Interviewer: A glutamate on one of the target's helices stands out at this site, holding a binder loop by hydrogen bonds. The target is a histidine phosphatase family protein from Alteromonadaceae, possibly just one domain, and the binder is a nanobody.

The target sequence is: MLKTLLTLLLLSLTQPLWAAEYNLYLLRHAEKQDDGSKDPSLTDDGRQQGLRLARLLQHGDIQRIYSTDYRRTRETVAALSELTGIDVQVYDPSDLNTFARALQQRGENAVIVGHSNTTPQLIGILGGEAKAMSESDYGDLYQLQIHQSNVITVHLSL

The starting binder is: EVKLVESGGGLVQPGGSLRLSCAASGSDSRLFLMGWYRQTPGKQRDLVADIMASGSASYGDSVKGRFTISRDNTKNTVYLQMNSLKPEDTAVYYCYGYTRDFEEYWGQGTQVTVSS

The predicted pose of the binder on its target:
């Protein structure tokens, strides 16, 4: 609740001289189990991170939810998908330029969950700024506020 | 206000089965997430299972394949079918849930005892 109010306030305080036409919210998947599996599920802490994401964005006028095809990424957005009624669409992380072009052409408020290497790449292709993500860092959420060719990056914590 | 009331706990022999129920009542009792945690003395609560209104379920590793969670949205009730019970499953089982506004509710707990 407090993070949701602070996020709404931050959006109003960081509004550019032009209003954003749409927002893209990008994150790596929440904390995964370290169990040797090729496709691990989230830990309990990771599930809580997914609930915090849903709490933050359920009223954010989200129109699309995108995930790579792994348990950890799909589970990260499961609660948001449930609360908004928006189905999760799978994207191919091996062709981020094509995906970025599709996102820009749609111009819709969207959430995109990916991985520690591909998420910063996608942010960069979209014109945003992201720090390198370590394997142990979870909970970073990047909001790209987009108006035509102008992009403002807001870094949030879950 | 939401109240969560558990039932179905008790004493069972190893290898046996129990079915827990948790009914939500009150003025905003349609919870988007319902489930169970369990706690043994001296330990933190562990996720057993939970389920969203859509039917999407999650399970703790120690209970996968043995426990099944389900829910009846018309009764605002969640069920936990516990099969192949082991002494390690002995715990207090707490029903929990979230409203769509992220208000968190807990039941009083129900004891499950698996005697060797």
């Amino acid at each position: 609740m407090l993070k949701t109010l602070l996020t709404l306030l931050l959006l109003s305080l960081t509004q550019p001289l032009w209003a954003a036409e749409y927002n893209l919210y990008l994150l790596r998947h929440a904390e995964k189990q370290d169990d040797g599996s090729k496709d691990p599920s989230l830990t309990d802490d990771g599930r809580q991170q997914g609930l915090r994401l849903a709490r933050l964005l359920q009223h954010g006028d989200i129109q699309r939810i995108y995930s790579t095809d792994y348990r950890r990424t799909r589970e990260t957005v499961a609660a948001l998908s449930e609360l908004t009624g928006i189905d999760v669409q799978v994207y191919d992380p091996s062709d981020l330029n094509t995906f970025a072009r599709a996102l820009q052409q749609r111009g819709e408020n969207a959430v995109i969950v990916g991985h520690s290497n591909t998420t910063p790449q996608l942010i960069g292709i979209l014109g945003g700024e992201a720090k390198a993500m370590s394997e142990s860092d979870y909970g970073d959420l990047y909001q790209l506020q987009i108006h035509q060719s102008n992009v403002i990056t807001v870094h949030l914590s879950l | 206000e939401v109240k969560l009331v558990e039932s179905g706990g008790g004493l069972v022999q190893p290898g046996g089965s129990l079915r827990l129920s948790c009914a939500a009542s009150g003025s905003d009792s349609r919870l988007f997430l319902m489930g169970w945690y369990r706690q043994t003395p001296g330990k933190q609560r562990d996720l057993v299972a939970d389920i969203m209104a859509s039917g999407s379920a999650s399970y703790g590793d120690s209970v996968k394949g043995r426990f099944t969670i389900s829910r009846d949205n018309t009764k605002n009730t969640v069920y936990l079918q516990m099969n192949s019970l082991k002494p390690e499953d002995t715990a207090v089982y707490y029903c929990y849930g979230y409203t769509r506004d992220f208000e968190e509710y807990w039941g009083q707990g129900t004891q499950v005892t698996v005697s060797s």

Numbering runs sequentially along each chain, without an antibody scheme. What are we looking at?

Designer: The structures are computed, and every outcome is a model's prediction, with no laboratory measurement behind it. That glutamate, Glu82, meets the binder's CDR2. CDR1 and CDR3 lie against the target's Leu51 and Leu83, and the framework rests on its Asp44 and Arg47. Each design is compared with the reference, the best so far.

Interviewer: Would you expect tryptophan in place of the binder's Phe102 to loosen its hold?

Designer: No, the predicted hold tightens, and this becomes the reference. In CDR3, phenylalanine lies against the target's Ala54, Arg55 and Leu83. Tryptophan keeps those contacts, reaches Leu51 and hydrogen-bonds to Gln58. Its larger ring, with a hydrogen-bond donor, seems to suit a greasy patch with a polar edge.

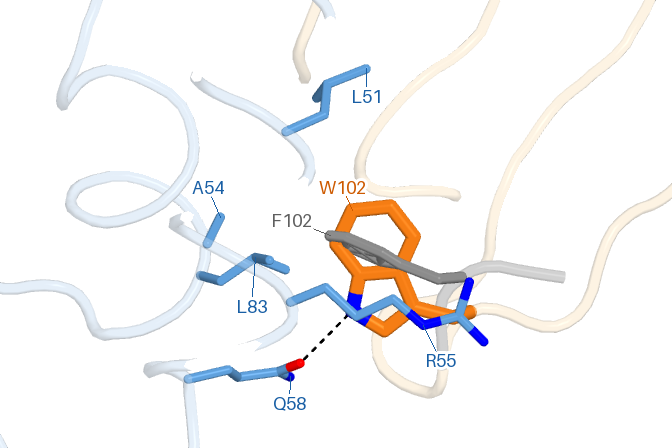
Tryptophan in place of Phe102 beside the target's Leu51, Ala54, Arg55, Gln58 and Leu83, with the old side chain gray, the new one orange and target residues blue. These views use one predicted model apiece and draw its polar contacts as dashes; the text goes by what most predictions agree on, which may be fewer bonds.

Interviewer: Is binding better with threonine in place of Ser56 and leucine in place of Arg100, or not?

Designer: Not better; it is predicted to be worse. In CDR2, serine grazes the target's Ala78, while threonine finds no lasting contact. In CDR3, arginine lies against the target's Leu83 and hydrogen-bonds to its backbone. Leucine does neither, keeping only the bond from its own backbone to Gln58. That looks the greater loss, but this design cannot separate the substitutions.

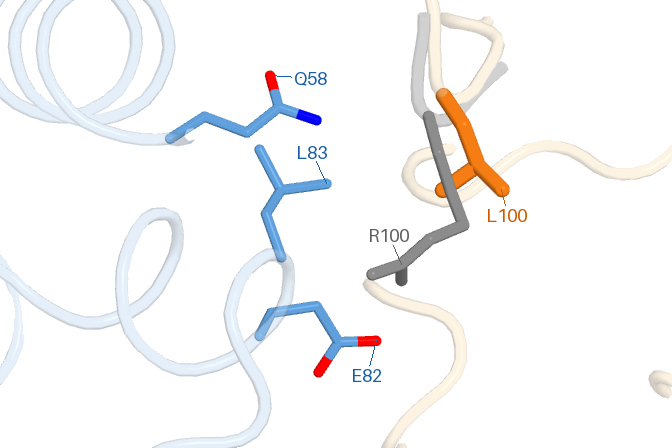
Leucine in place of Arg100, with the target's Gln58, Glu82 and Leu83.

Interviewer: Characterise the outcome of leucine in place of Phe32.

Designer: Greatly impaired binding, as modelled. This CDR1 phenylalanine rests on the target's Leu83. Leucine touches both Leu83 and Glu82, but the binder loses backbone hydrogen bonds from Ala53 to Glu82 and from Arg100 to Gln58. The ring may help seat the neighbouring loops.

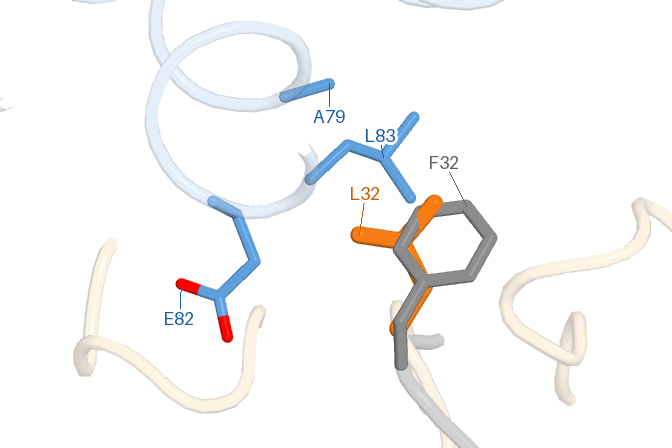
Leucine in place of Phe32, with the target's Ala79, Glu82 and Leu83.

Interviewer: True or false: leucine in place of Arg100, on its own, would boost affinity.

Designer: False; predicted affinity falls steeply. Again the backbone bond to the target's Gln58 survives, while the contacts with Leu83 vanish. Leucine is shorter and its side chain cannot donate a hydrogen bond, which probably explains the loss.

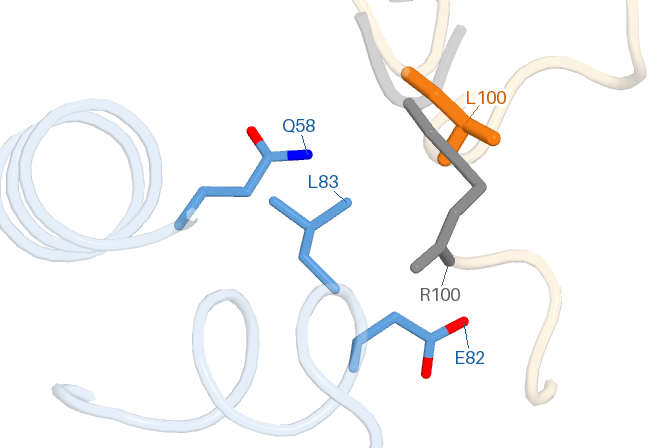
Leucine in place of Arg100 as a single substitution, near the target's Gln58, Glu82 and Leu83.

Interviewer: Would you expect threonine in place of the binder's Ser58 to loosen the hold?

Designer: No, the computed hold is about the same, so the reference stays. This CDR2 serine touches the target's Arg47 and hydrogen-bonds to it. Threonine keeps the contact without the bond, suggesting that the bond contributes little.

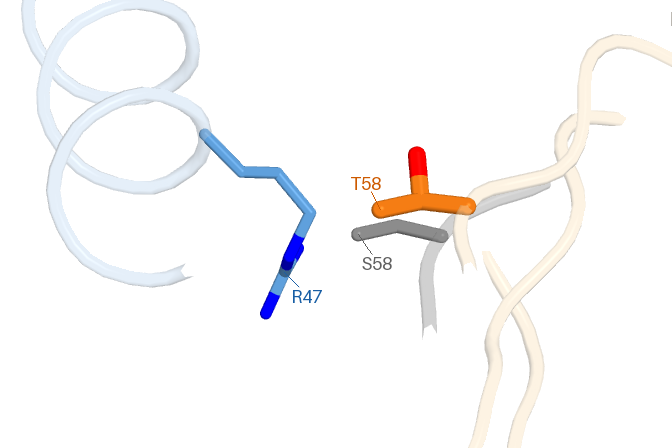
Threonine in place of Ser58, with the target's Arg47.

Interviewer: Does binding get better with methionine in place of Phe32 and tyrosine in place of Arg100?

Designer: No, the prediction is far worse. Methionine, like leucine there, touches the target's Glu82 and Leu83, and the binder's Ala53 again loses its bond to Glu82. Tyrosine hydrogen-bonds to Glu82 but gives up arginine's links to Gln58 and Leu83. Elsewhere, the binder's Asp61 meets the target's Gln33, and its Lys64 comes near the target's Arg71, a like charge. Either substitution could be responsible.

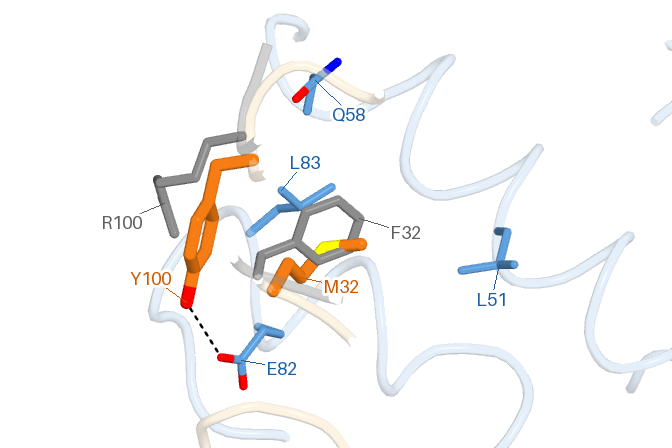
Tyrosine in place of Arg100 and methionine in place of Phe32, with the target's Leu51, Gln58, Glu82 and Leu83.

Interviewer: How would you characterise glycine in place of Asp50 together with proline in place of Ser54?

Designer: Predicted binding is severely impaired. Both binder positions are in CDR2. Aspartate forms a salt bridge with the target's Arg47, which glycine cannot replace. Serine hydrogen-bonds to Glu82 through both backbone and side chain; proline has neither a backbone NH nor a hydroxyl, and only brushes it. The binder's Ala53 loses its bond to Glu82 too. With both polar anchors gone, the cost cannot be divided.

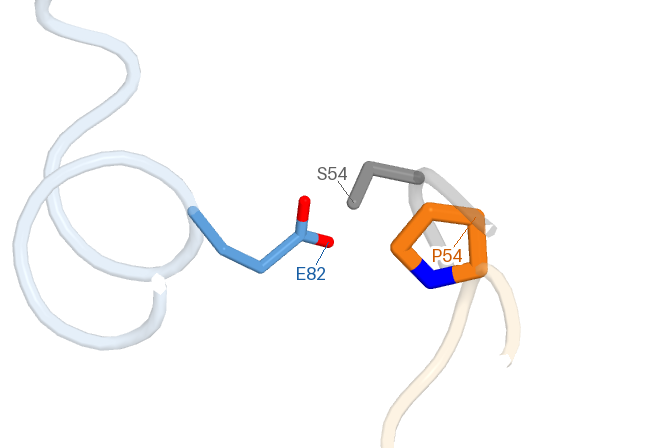
Proline in place of Ser54, with the target's Glu82.

Interviewer: True or false: leucine in place of Asp50 would raise affinity.

Designer: False; computed affinity drops sharply. The salt bridge to the target's Arg47 disappears, and leucine makes no stable contact. Since it is close to aspartate in size, the missing negative charge is the likely cause.

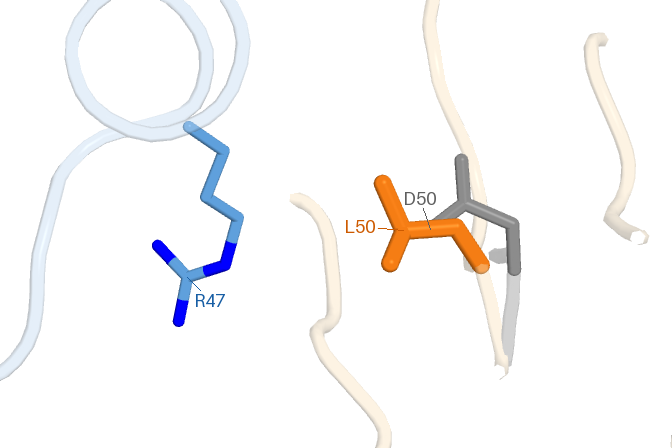
Leucine in place of Asp50, with the target's Arg47.

Interviewer: Would you expect glycine in place of Asp50, with lysine in place of Arg100, to loosen the hold?

Designer: Yes, it loosens greatly in the model. Glycine again forfeits the bridge to the target's Arg47. Lysine keeps the backbone bond to Gln58 and still lies against Leu83, but no longer bonds to that leucine's backbone. The lost bridge may be explanation enough, so lysine's own effect remains uncertain.

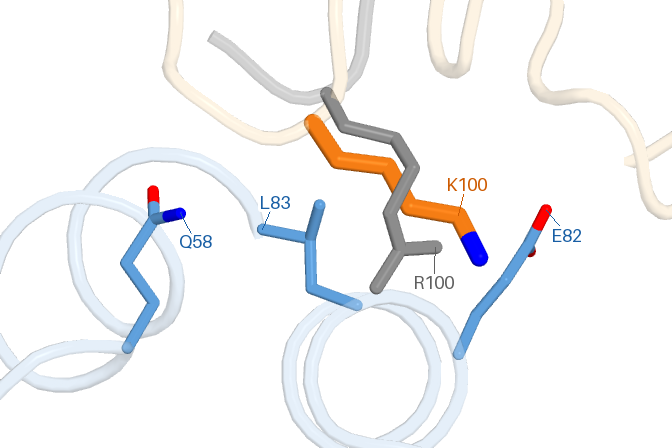
Lysine in place of Arg100, with the target's Gln58, Glu82 and Leu83.

Interviewer: Is binding better with tryptophan in place of the binder's Ser58, or not?

Designer: Better, the model predicts, and this is the new reference. Tryptophan gives up serine's hydrogen bond to the target's Arg47, but lies against Arg47 and Asp44 and bonds to the backbone of Leu42. The binder's Asp61 also meets the target's Gln33, and its Lys64 forms a salt bridge with Asp35. A broad ring apparently covers surface that serine and threonine cannot reach.

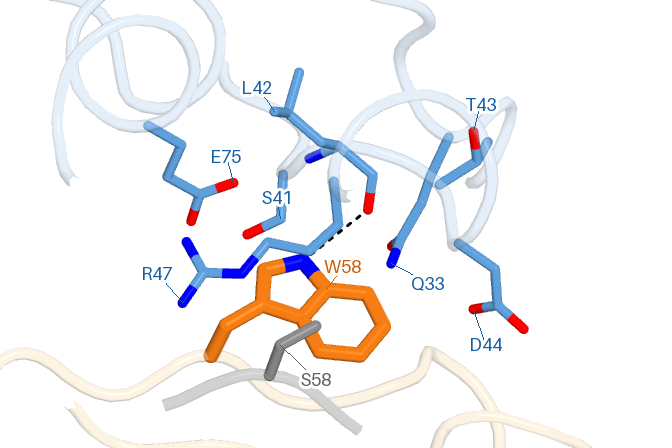
Tryptophan in place of Ser58, with the target's Gln33, Ser41, Leu42, Thr43, Asp44, Arg47 and Glu75.

Interviewer: Characterise the outcome of threonine in place of Ser56, alone.

Designer: Essentially unchanged binding is predicted, and the reference stands. Serine has no persistent target contact here, and threonine, with its extra methyl, just skims the target's Ala78, seemingly too lightly to matter.

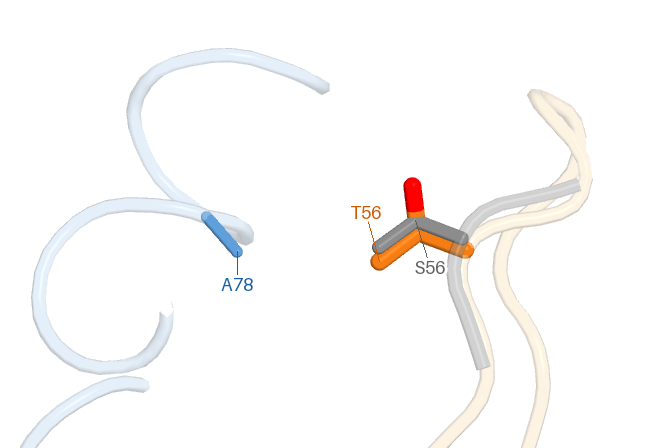
Threonine in place of Ser56, with the target's Ala78.

Interviewer: True or false: glycine in place of Ala53 would boost affinity.

Designer: False; predicted affinity stays about level, so alanine remains. This CDR2 position bonds to the target's Glu82 through its backbone, and glycine does the same. The methyl group appears dispensable.

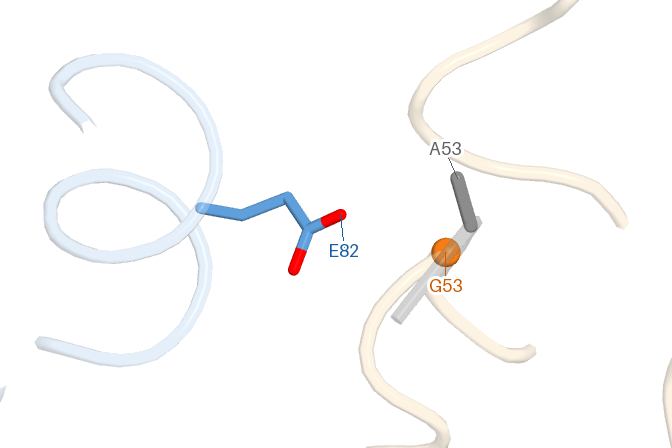
Glycine in place of Ala53, with the target's Glu82.

Interviewer: Would you expect lysine in place of Asp50 and arginine in place of Trp58 to loosen the hold?

Designer: Yes, the predicted hold is far weaker. The model cannot place this binder with confidence, so there are no new contacts to interpret. The reference's aspartate and tryptophan both meet the target's Arg47. Putting positive charges at those positions plausibly repels it, though neither substitution is isolated.

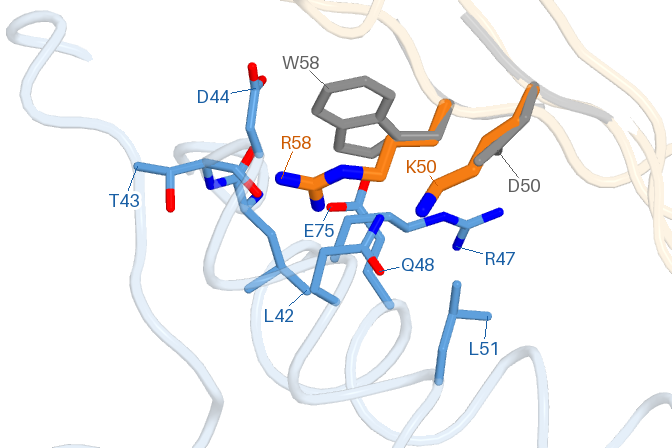
Arginine in place of Trp58 and lysine in place of Asp50, laid onto the reference's pose near the target's Leu42, Thr43, Asp44, Arg47, Gln48, Leu51 and Glu75.

Interviewer: Is binding any better with asparagine in place of Met52?

Designer: No, it is modelled as much worse. This CDR2 methionine covers the target's Ala78, Ala79 and Glu82. Asparagine touches and hydrogen-bonds to Glu82 but leaves both alanines. The binder's Asp61 and Lys64 also lose their contacts with the target's Gln33 and Asp35. The new polar bond seems a poor exchange for nonpolar cover.

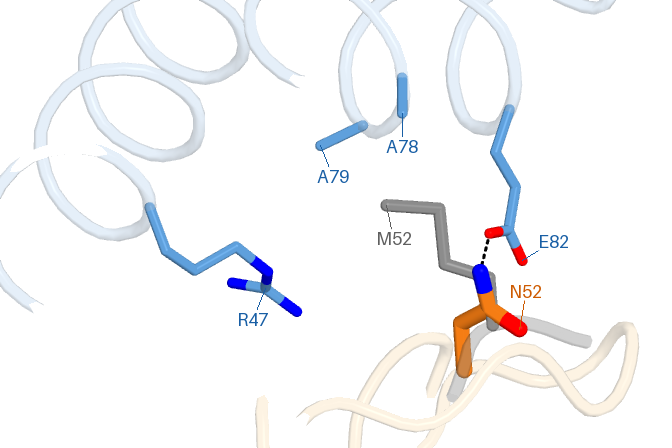
Asparagine in place of Met52, with the target's Arg47, Ala78, Ala79 and Glu82.

Interviewer: Characterise leucine in place of Met52 together with threonine in place of Ser56.

Designer: Improved predicted binding, so this becomes the reference. Leucine leaves the target's Glu82 but still covers Ala78 and Ala79, and threonine now settles against Ala78. The binder's Tyr37 gains a hydrogen bond to the target's Arg47, and Asp50 presses against that arginine. Trp58 trades the target's Leu42 and Asp44 for a bond to Glu75, while Asp61 leaves Gln33. Threonine alone makes little difference, so the gain probably comes from leucine or from the pairing.

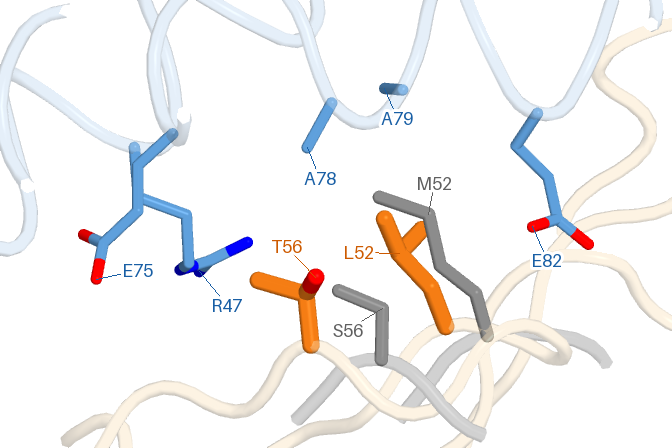
Leucine in place of Met52 and threonine in place of Ser56, with the target's Arg47, Glu75, Ala78, Ala79 and Glu82.

Interviewer: Which design is best overall?

Designer: That last one, carrying Leu52, Thr56, Trp58 and Trp102. It is predicted to bind far better than the start, with a confidently modelled interface.

Its sequence is: EVKLVESGGGLVQPGGSLRLSCAASGSDSRLFLMGWYRQTPGKQRDLVADILASGTAWYGDSVKGRFTISRDNTKNTVYLQMNSLKPEDTAVYYCYGYTRDWEEYWGQGTQVTVSS

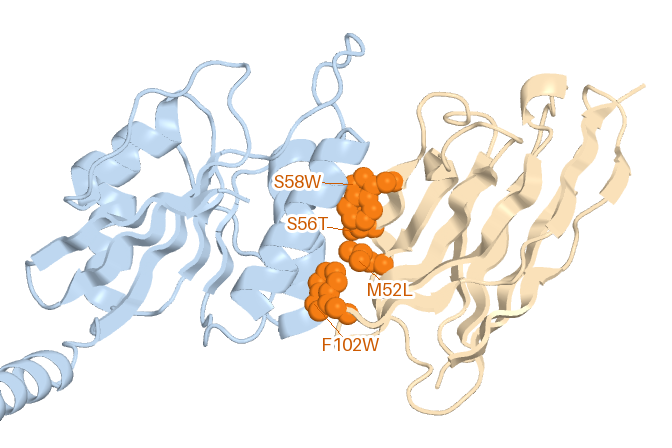
The whole final complex, with the target pale blue, the binder pale orange and the side chains that differ from the start as orange spheres.

Interviewer: What does this target want from a binder?

Designer: Around the target's Arg47, the predictions favor a negative charge at binder position 50 and a broad tryptophan ring at 58. For the target's Ala78 and Ala79, they favor a nonpolar side chain at 52, best seen as leucine paired with Thr56. The target's Glu82 appears to want hydrogen-bond donors, as the binder's Ser54 provides. Around the target's Leu83 and Gln58, they favor the binder's Phe32, Arg100 and Trp102, combining nonpolar contact with hydrogen bonds.

They argue against removing the charge at 50, making 52 polar, or putting leucine at 32 or 100. Proline at 54 and positive charges facing the target's Arg47 also look risky, although those appear only in paired substitutions.